The binder, an antibody Fv, covered a basic face of the bacterial toxin YoeB: a helix carrying K18, T19, I20, R22, K23, K26 and R27, with P17 just before it and K59, R60 and Y61 alongside. All structures and binding effects here were computed, and none was tested experimentally.

Target sequence: MEIFLTEEFQKRYQELPKTIQRKAEKRENLFHQNPFHPSLHTEKIEPKGKEVWSFRIDKRYRIFFRFIDGGKTLFLTVGPHDWIYKIRF

Starting Fv: VH: EVQLVQSGAEVKKPGESLKISCKGSGYKFTDYYIGWVRQMPGKGLEWMGMILPYDSETYYSEKFKVQVTISADKSISTAYLQWSSLKASDTAMYYCARGSEDSEDAFDYWGQGTLVTVSS VL: DIVMTQTPLSLSVTPGQPASISCRSSQSLLDDDGDSLLHWYLQKPGQSPQLLIYEVSNRESGVPDRFSGSGSGTDFTLKISRVEAEDVGVYYCMQGLEYPLTFGQGTKVEIK

This is the structural model for those sequences.
């Protein structure tokens, strides 16, 4: 599976504390192996028509992403869980 | 150089309040967990809880959750351990320790310890 | 809570000889990312604890290569290939998988 990063994702990632960045790296590795591994708690977020998903870094932070053609994945942003109500894609 | 410097030894009576501090320097304080570890006289180590100063998210051992408050003031790079009412059984050495960059649950730097003595 | 059990609780070693400390957990320490969250600390007399090894086998910076860790699941071992005078103290294993984080009861290492 090929993963692409937006500029927004890269900017937000660099702003995270190092300990969260380290967790995100581990969770990304698991995501590479299985995007729907139970521990990732991968879910499609509202509104469903935007085709935006998230997976869990931990109980506080999530990576927001979209599946794209050719079995590829685009990481859109990373931030606190409550961003699912605040972010527009 | 990474350092965690704790406040000095305390001698208190039962029922008194206490707030001890742990000041981090030589690194970005908000990037790493700060944990608190108790060592009763002649005993082993007990994890009390930890905080991530970035967002103040705090985790407690249930044994200590009602007895202490863990907090941080990121503007002065300082974490705190606080009792509202000390007991004689709180007599111990208290360490603060930083979570590692490579493994957040592994404590790579430790403060010098704060000895708290509670006696009537 | 995950119970951590160390054996032996006390160890008297001739300088230059190997030492081995066992740590056993009441449940697997394997996390969701495939890492085993077992760490080793040394508390020298009168000092704060210091990290020796994190995640089973990774030596912390500045730790001599005579220290090594191994194990998986619930069984873990710290080895000192040649014990030196500065290795005296109490060794603790700790699990980082579940809250509360828990330590073993400690293994006191002395020189005889």

Numbering is sequential along each chain rather than by an antibody scheme. Binder residues are labelled heavy or light, and the rest are YoeB's. Initially, CDR-H1 lay over target residues 17 to 19, CDR-H2 reached R60 and Y61, CDR-H3 met R22 and K23, and the light chain faced K26 and R27. Each mutant was compared with the parent sequence, meaning the best design up to that point.

## Mutant 1

Under heavy D55→N/light D32→S, predicted affinity moved downward. Heavy D55 had formed a salt bridge with target R60 and a hydrogen bond to Y61, while light D32 rested against target S39. Both replacements removed negative charge facing a basic surface, a plausible cost, but the mutant could not be placed reliably and neither change was isolated here.

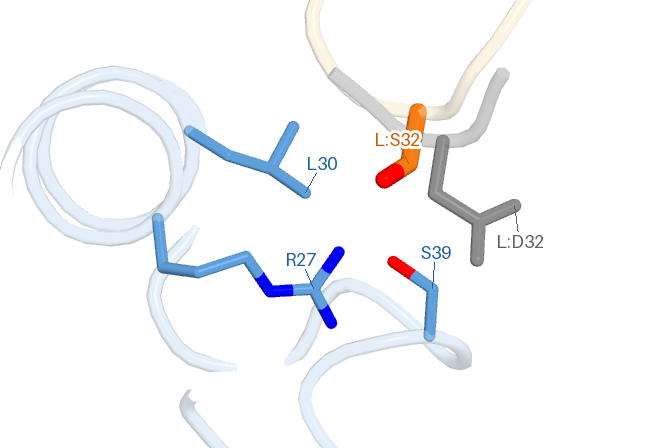
Light D32→S overlaid on the parent's pose near target R27, L30 and S39, with the old side chain gray, the new one orange and target residues blue. Throughout, dashed lines are the polar contacts of just the one model drawn; the text counts only contacts that most of the models share.

## Mutant 2

Engineered into the parent sequence, heavy D102→E tightened predicted binding and was carried forward. The glutamate kept the salt bridge with target R22, although the backbone hydrogen bond to that residue disappeared, as did the hydrogen bond from heavy E104 to target T19. A longer acid may have reached the arginine more comfortably, but the contacts alone did not explain the gain.

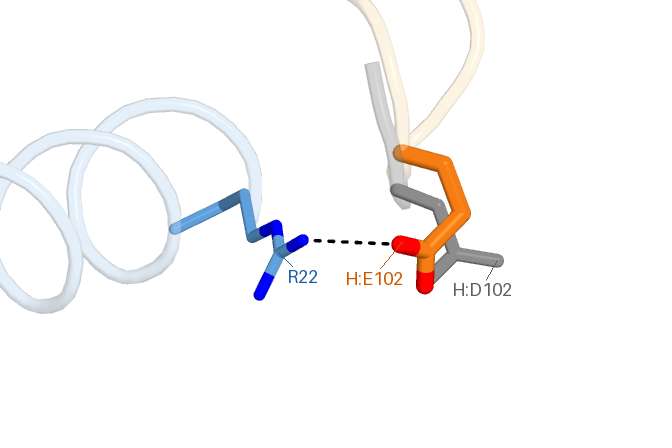
Heavy D102→E beside target R22.

## Mutant 3

Relative to the parent sequence, heavy Y54→H/heavy E57→F was predicted to be highly detrimental to binding. In the parent, heavy Y54 lay against target P17 and heavy E57 was salt-bridged to R60. No dependable pose emerged. Histidine offers proline a smaller ring, and phenylalanine cannot balance arginine's charge, so either could have contributed.

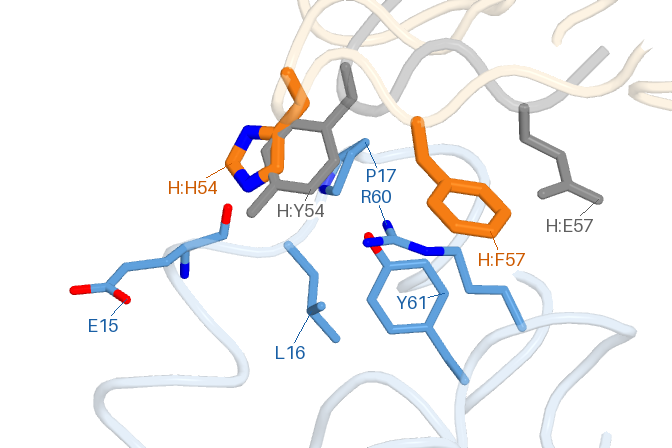
Heavy Y54→H/heavy E57→F with target E15, L16, P17, R60 and Y61.

## Mutant 4

The sequence containing heavy Y33→I/light D33→W was computed to bind much more loosely. Heavy Y33 had leaned on target T19, and light D33 had touched K26 while pairing with R27. The new arrangement was uncertain. Losing the tyrosine ring, putting a bulky neutral indole beside basic residues, or both probably spoiled the fit.

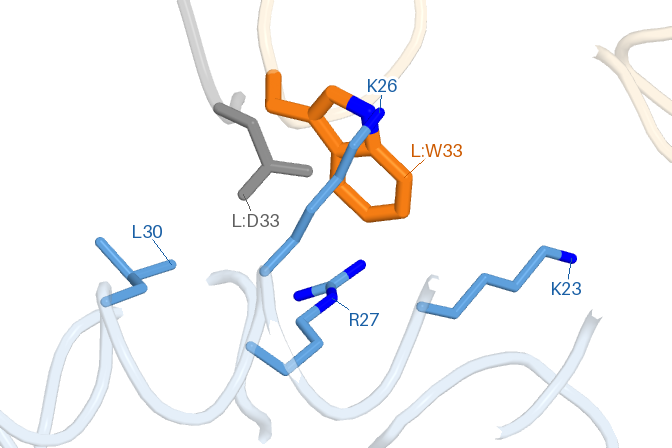
Light D33→W among target K23, K26, R27 and L30.

## Mutant 5

Grafting heavy D55→F onto the parent sequence greatly loosened its modelled grip. Phenylalanine can supply neither the aspartate's salt bridge to target R60 nor its hydrogen bond to Y61. The ring may also have crowded this polar site, though there was no trustworthy complex in which to check.

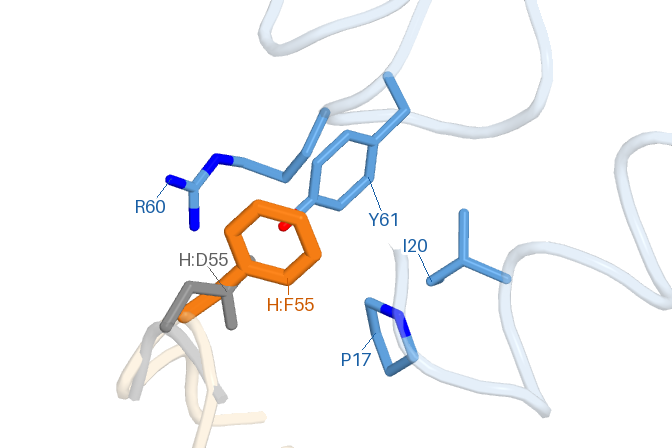
Heavy D55→F overlaid on the parent's pose, with target P17, I20, R60 and Y61.

## Mutant 6

Under heavy D31→Y, predicted affinity fell sharply. The aspartate had nestled against target P17 and K18, hydrogen-bonding to the K18 backbone while its own backbone bonded to that of T19. A small acid suits the exposed amides at the start of a helix. Tyrosine probably could not fit the same way, although its position remained unresolved.

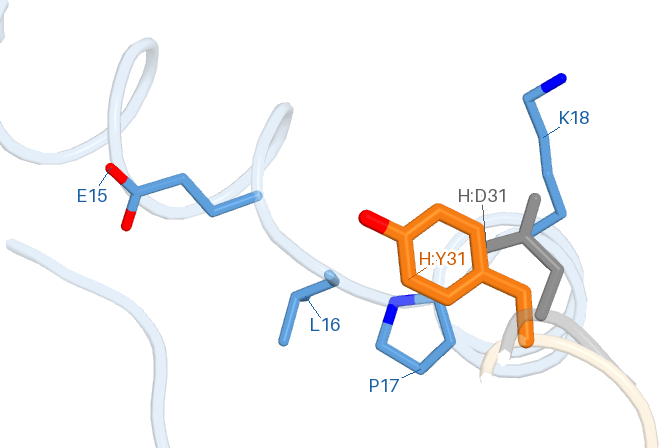
Heavy D31→Y overlaid on the parent's pose, with target E15, L16, P17 and K18.

## Mutant 7

Built into the parent sequence, heavy E57→A/heavy E102→D loosened predicted binding. The alanine still touched target R60 but lost the salt bridge, and the aspartate only grazed R22 where glutamate had paired with it. Hydrogen bonds returned from the heavy E101 backbone to target R22 and from heavy E104 to T19, apparently without compensating. Undoing mutant 2 probably cost something, which left the alanine's share unclear.

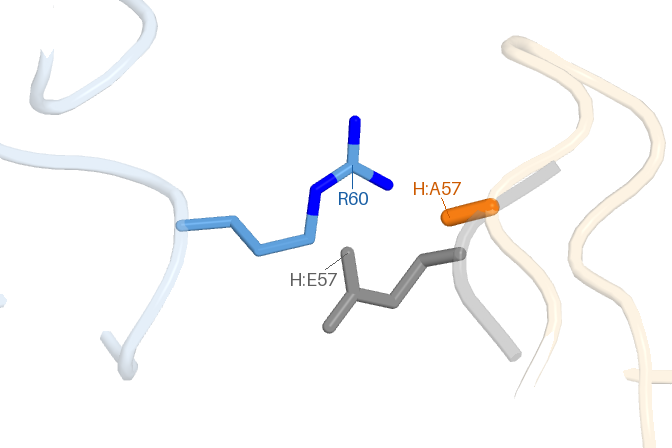
Heavy E57→A beside target R60.

## Mutant 8

Heavy T30→V/heavy Y33→F was expected to harm binding severely compared with the parent sequence. Heavy T30 had only brushed target P17, whereas heavy Y33 sat against T19. Each replacement removed a hydroxyl, and the tyrosine had hydrogen-bonded to target R60 in the starting model. That suggested a polar role for it, but with paired changes and no reliable pose, the cause stayed open.

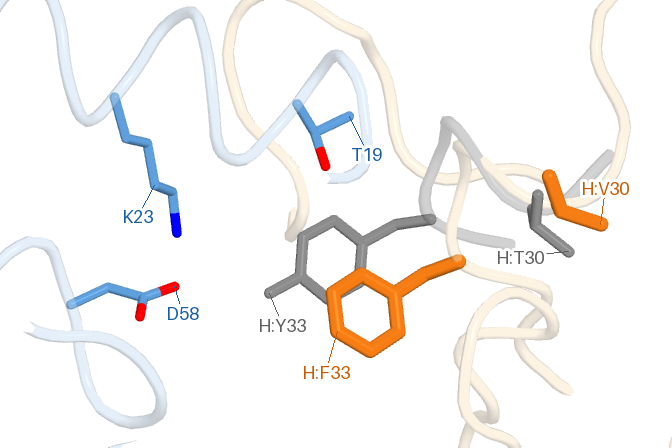
Heavy T30→V/heavy Y33→F with target T19, K23 and D58.

## Mutant 9

The sequence containing heavy Y54→V/heavy E101→W bound far more loosely in the prediction. Heavy Y54 had covered target P17, while heavy E101 made only glancing contact with K18 and R22. The model did not settle on a pose. Valine may have left the proline uncovered, and tryptophan traded an acid for bulk near positive charges.

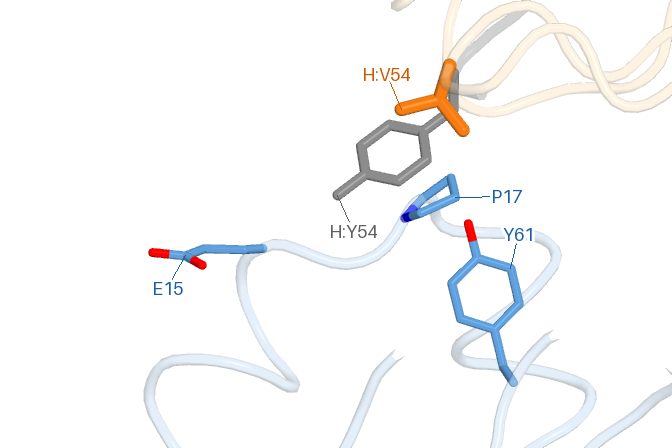
Heavy Y54→V overlaid on the parent's pose, with target E15, P17 and Y61.

## Mutant 10

Introducing heavy L52→H into the parent sequence weakened its predicted grip drastically. Leucine had fitted against target T19 and I20, a largely nonpolar spot on this charged face. A flat, polar imidazole presumably matched it poorly, though no credible bound structure was obtained.

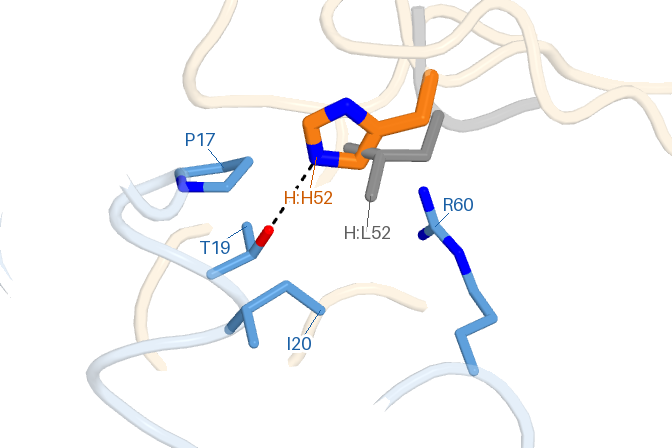
Heavy L52→H with target P17, T19, I20 and R60.

## Mutant 11

Under heavy D55→N alone, computed affinity moved downward. Despite its similar size, asparagine held neither target R60 nor Y61, and the Fv shifted. Heavy Y33 now touched R60 and hydrogen-bonded to Y61, and heavy L52 reached P17, but heavy D31 lost its packing against P17 and K18 and its bond to the K18 backbone. The charge at heavy 55 thus seemed to help position the neighbouring loop too.

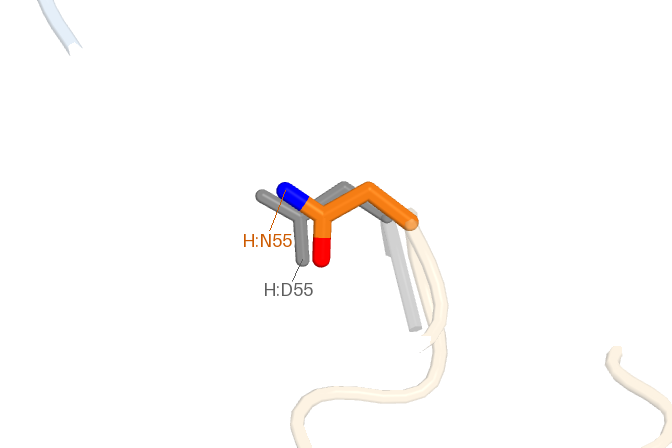
Heavy D55→N with the parent binder overlaid on the new pose, where no target residue was near enough to draw.

## Mutant 12

Engineered into the parent sequence, heavy E57→D/light S36→T tightened modelled binding, and both replacements were kept. The shorter acid stayed paired with target R60 and added a salt bridge to K59, against which heavy Y59 now also rested. Light 36 had no persistent target contact before or after. The contacts therefore pointed toward the heavy replacement, although it was never tested alone.

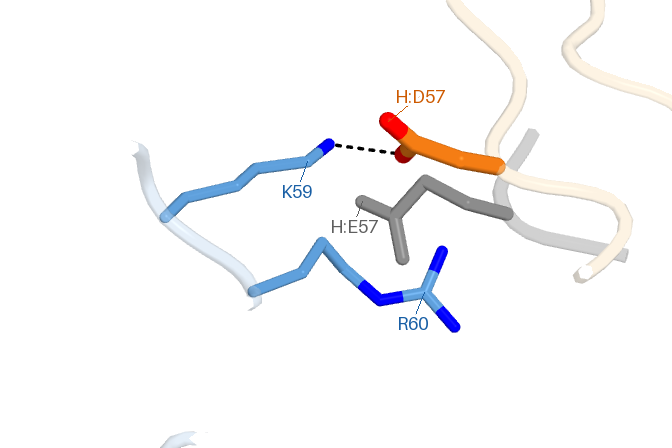
Heavy E57→D beside target K59 and R60.

## Mutant 13

Relative to the parent sequence, heavy Y32→L/heavy Y59→Q was predicted to benefit binding, and the pair was carried forward. At heavy 32, tyrosine had lain against target K18, whereas leucine met T19. Heavy E101 gained a salt bridge to K18, perhaps because the ring no longer obstructed the lysine. Meanwhile, heavy Q59 gave up contact with target K59, and heavy D57 lost its bridge to that residue. The replacements' separate contributions were unknown.

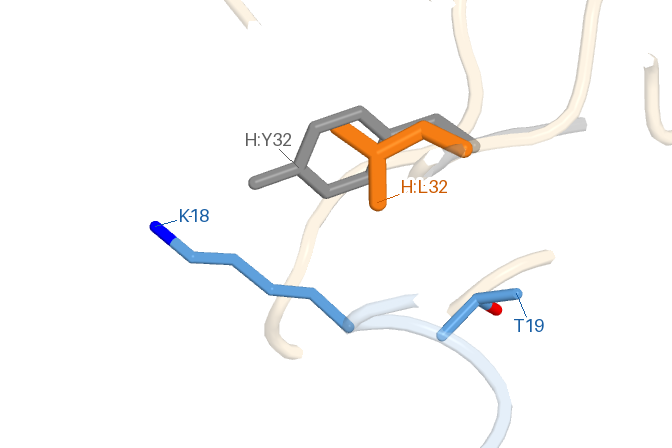
Heavy Y32→L beside target K18 and T19.

## Mutant 14

The sequence containing heavy D57→Q was predicted to bind more loosely. Glutamine remained against target R60 but could not form the salt bridge, and a new hydrogen bond from heavy Y33 to target K23 apparently did not make up for it. This single replacement argued for an acid at heavy 57, consistent with mutants 3 and 7.

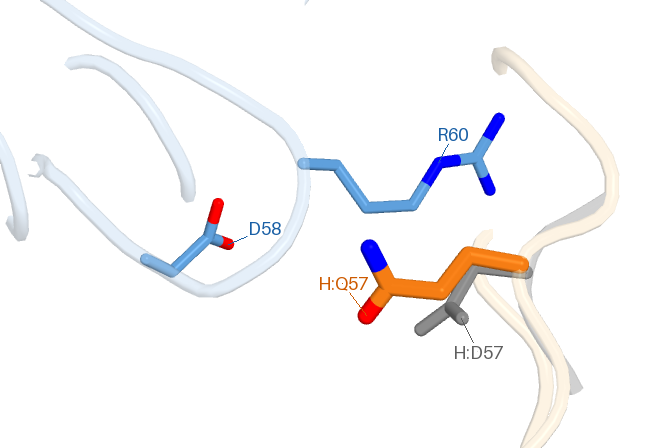
Heavy D57→Q with target D58 and R60.

## Mutant 15

Grafting heavy D31→E/heavy D55→S onto the parent sequence greatly loosened its expected grip. Heavy D31 had held the target backbone at K18 and T19, and heavy D55 had engaged R60 and Y61. Glutamate may have been too long for the first site, and serine lacked the charge for the second. The mutant's placement was too uncertain to distinguish these explanations.

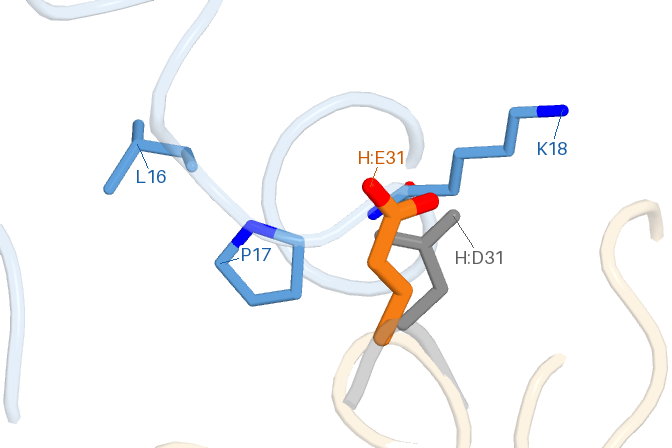
Heavy D31→E overlaid on the parent's pose, with target L16, P17 and K18.

## The best design and what the predictions favored

Mutant 13 was the best overall, with far better predicted binding than the start. It carried heavy Y32→L/E57→D/Y59→Q/D102→E and light S36→T.

Final Fv: VH: EVQLVQSGAEVKKPGESLKISCKGSGYKFTDLYIGWVRQMPGKGLEWMGMILPYDSDTQYSEKFKVQVTISADKSISTAYLQWSSLKASDTAMYYCARGSEESEDAFDYWGQGTLVTVSS VL: DIVMTQTPLSLSVTPGQPASISCRSSQSLLDDDGDTLLHWYLQKPGQSPQLLIYEVSNRESGVPDRFSGSGSGTDFTLKISRVEAEDVGVYYCMQGLEYPLTFGQGTKVEIK

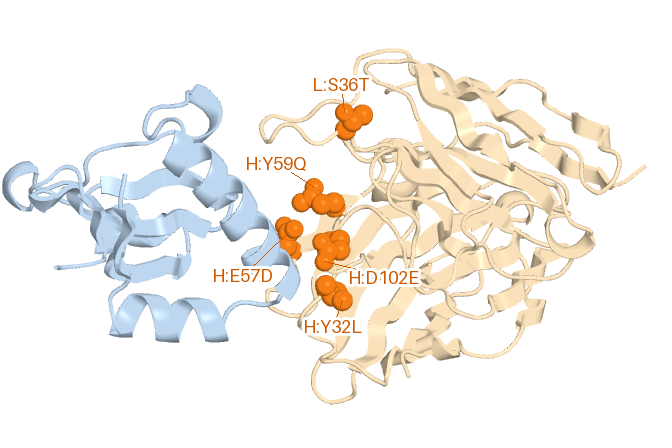
The whole final complex, with the target pale blue, the binder pale orange and side chains that differ from the start as orange spheres.

The predictions favored acids matched to YoeB's basic residues around a small packed core. The clearest cases were aspartate at heavy 55, facing target R60 and Y61, and an acid at heavy 57, also facing R60. Glutamate was preferred at heavy 102, although in the final model it held target R22 through a backbone hydrogen bond rather than a salt bridge. Heavy E101 and heavy E104 paired with K18 and K23 respectively, light D35 and light E55 with K26, and light D33 with R27, but none of these acids was varied alone.

In the core, the models favored a small aspartate at heavy 31 against the start of the target helix and a nonpolar leucine at heavy 52 against T19 and I20. Tyrosines at heavy 33 and heavy 54, over target T19 and P17, and leucine at heavy 32 were supported only by paired replacements. The changes to avoid, by these predictions, were neutralizing the acids around target R60, putting aromatic bulk at heavy 31 or heavy 55, and placing a polar ring at heavy 52.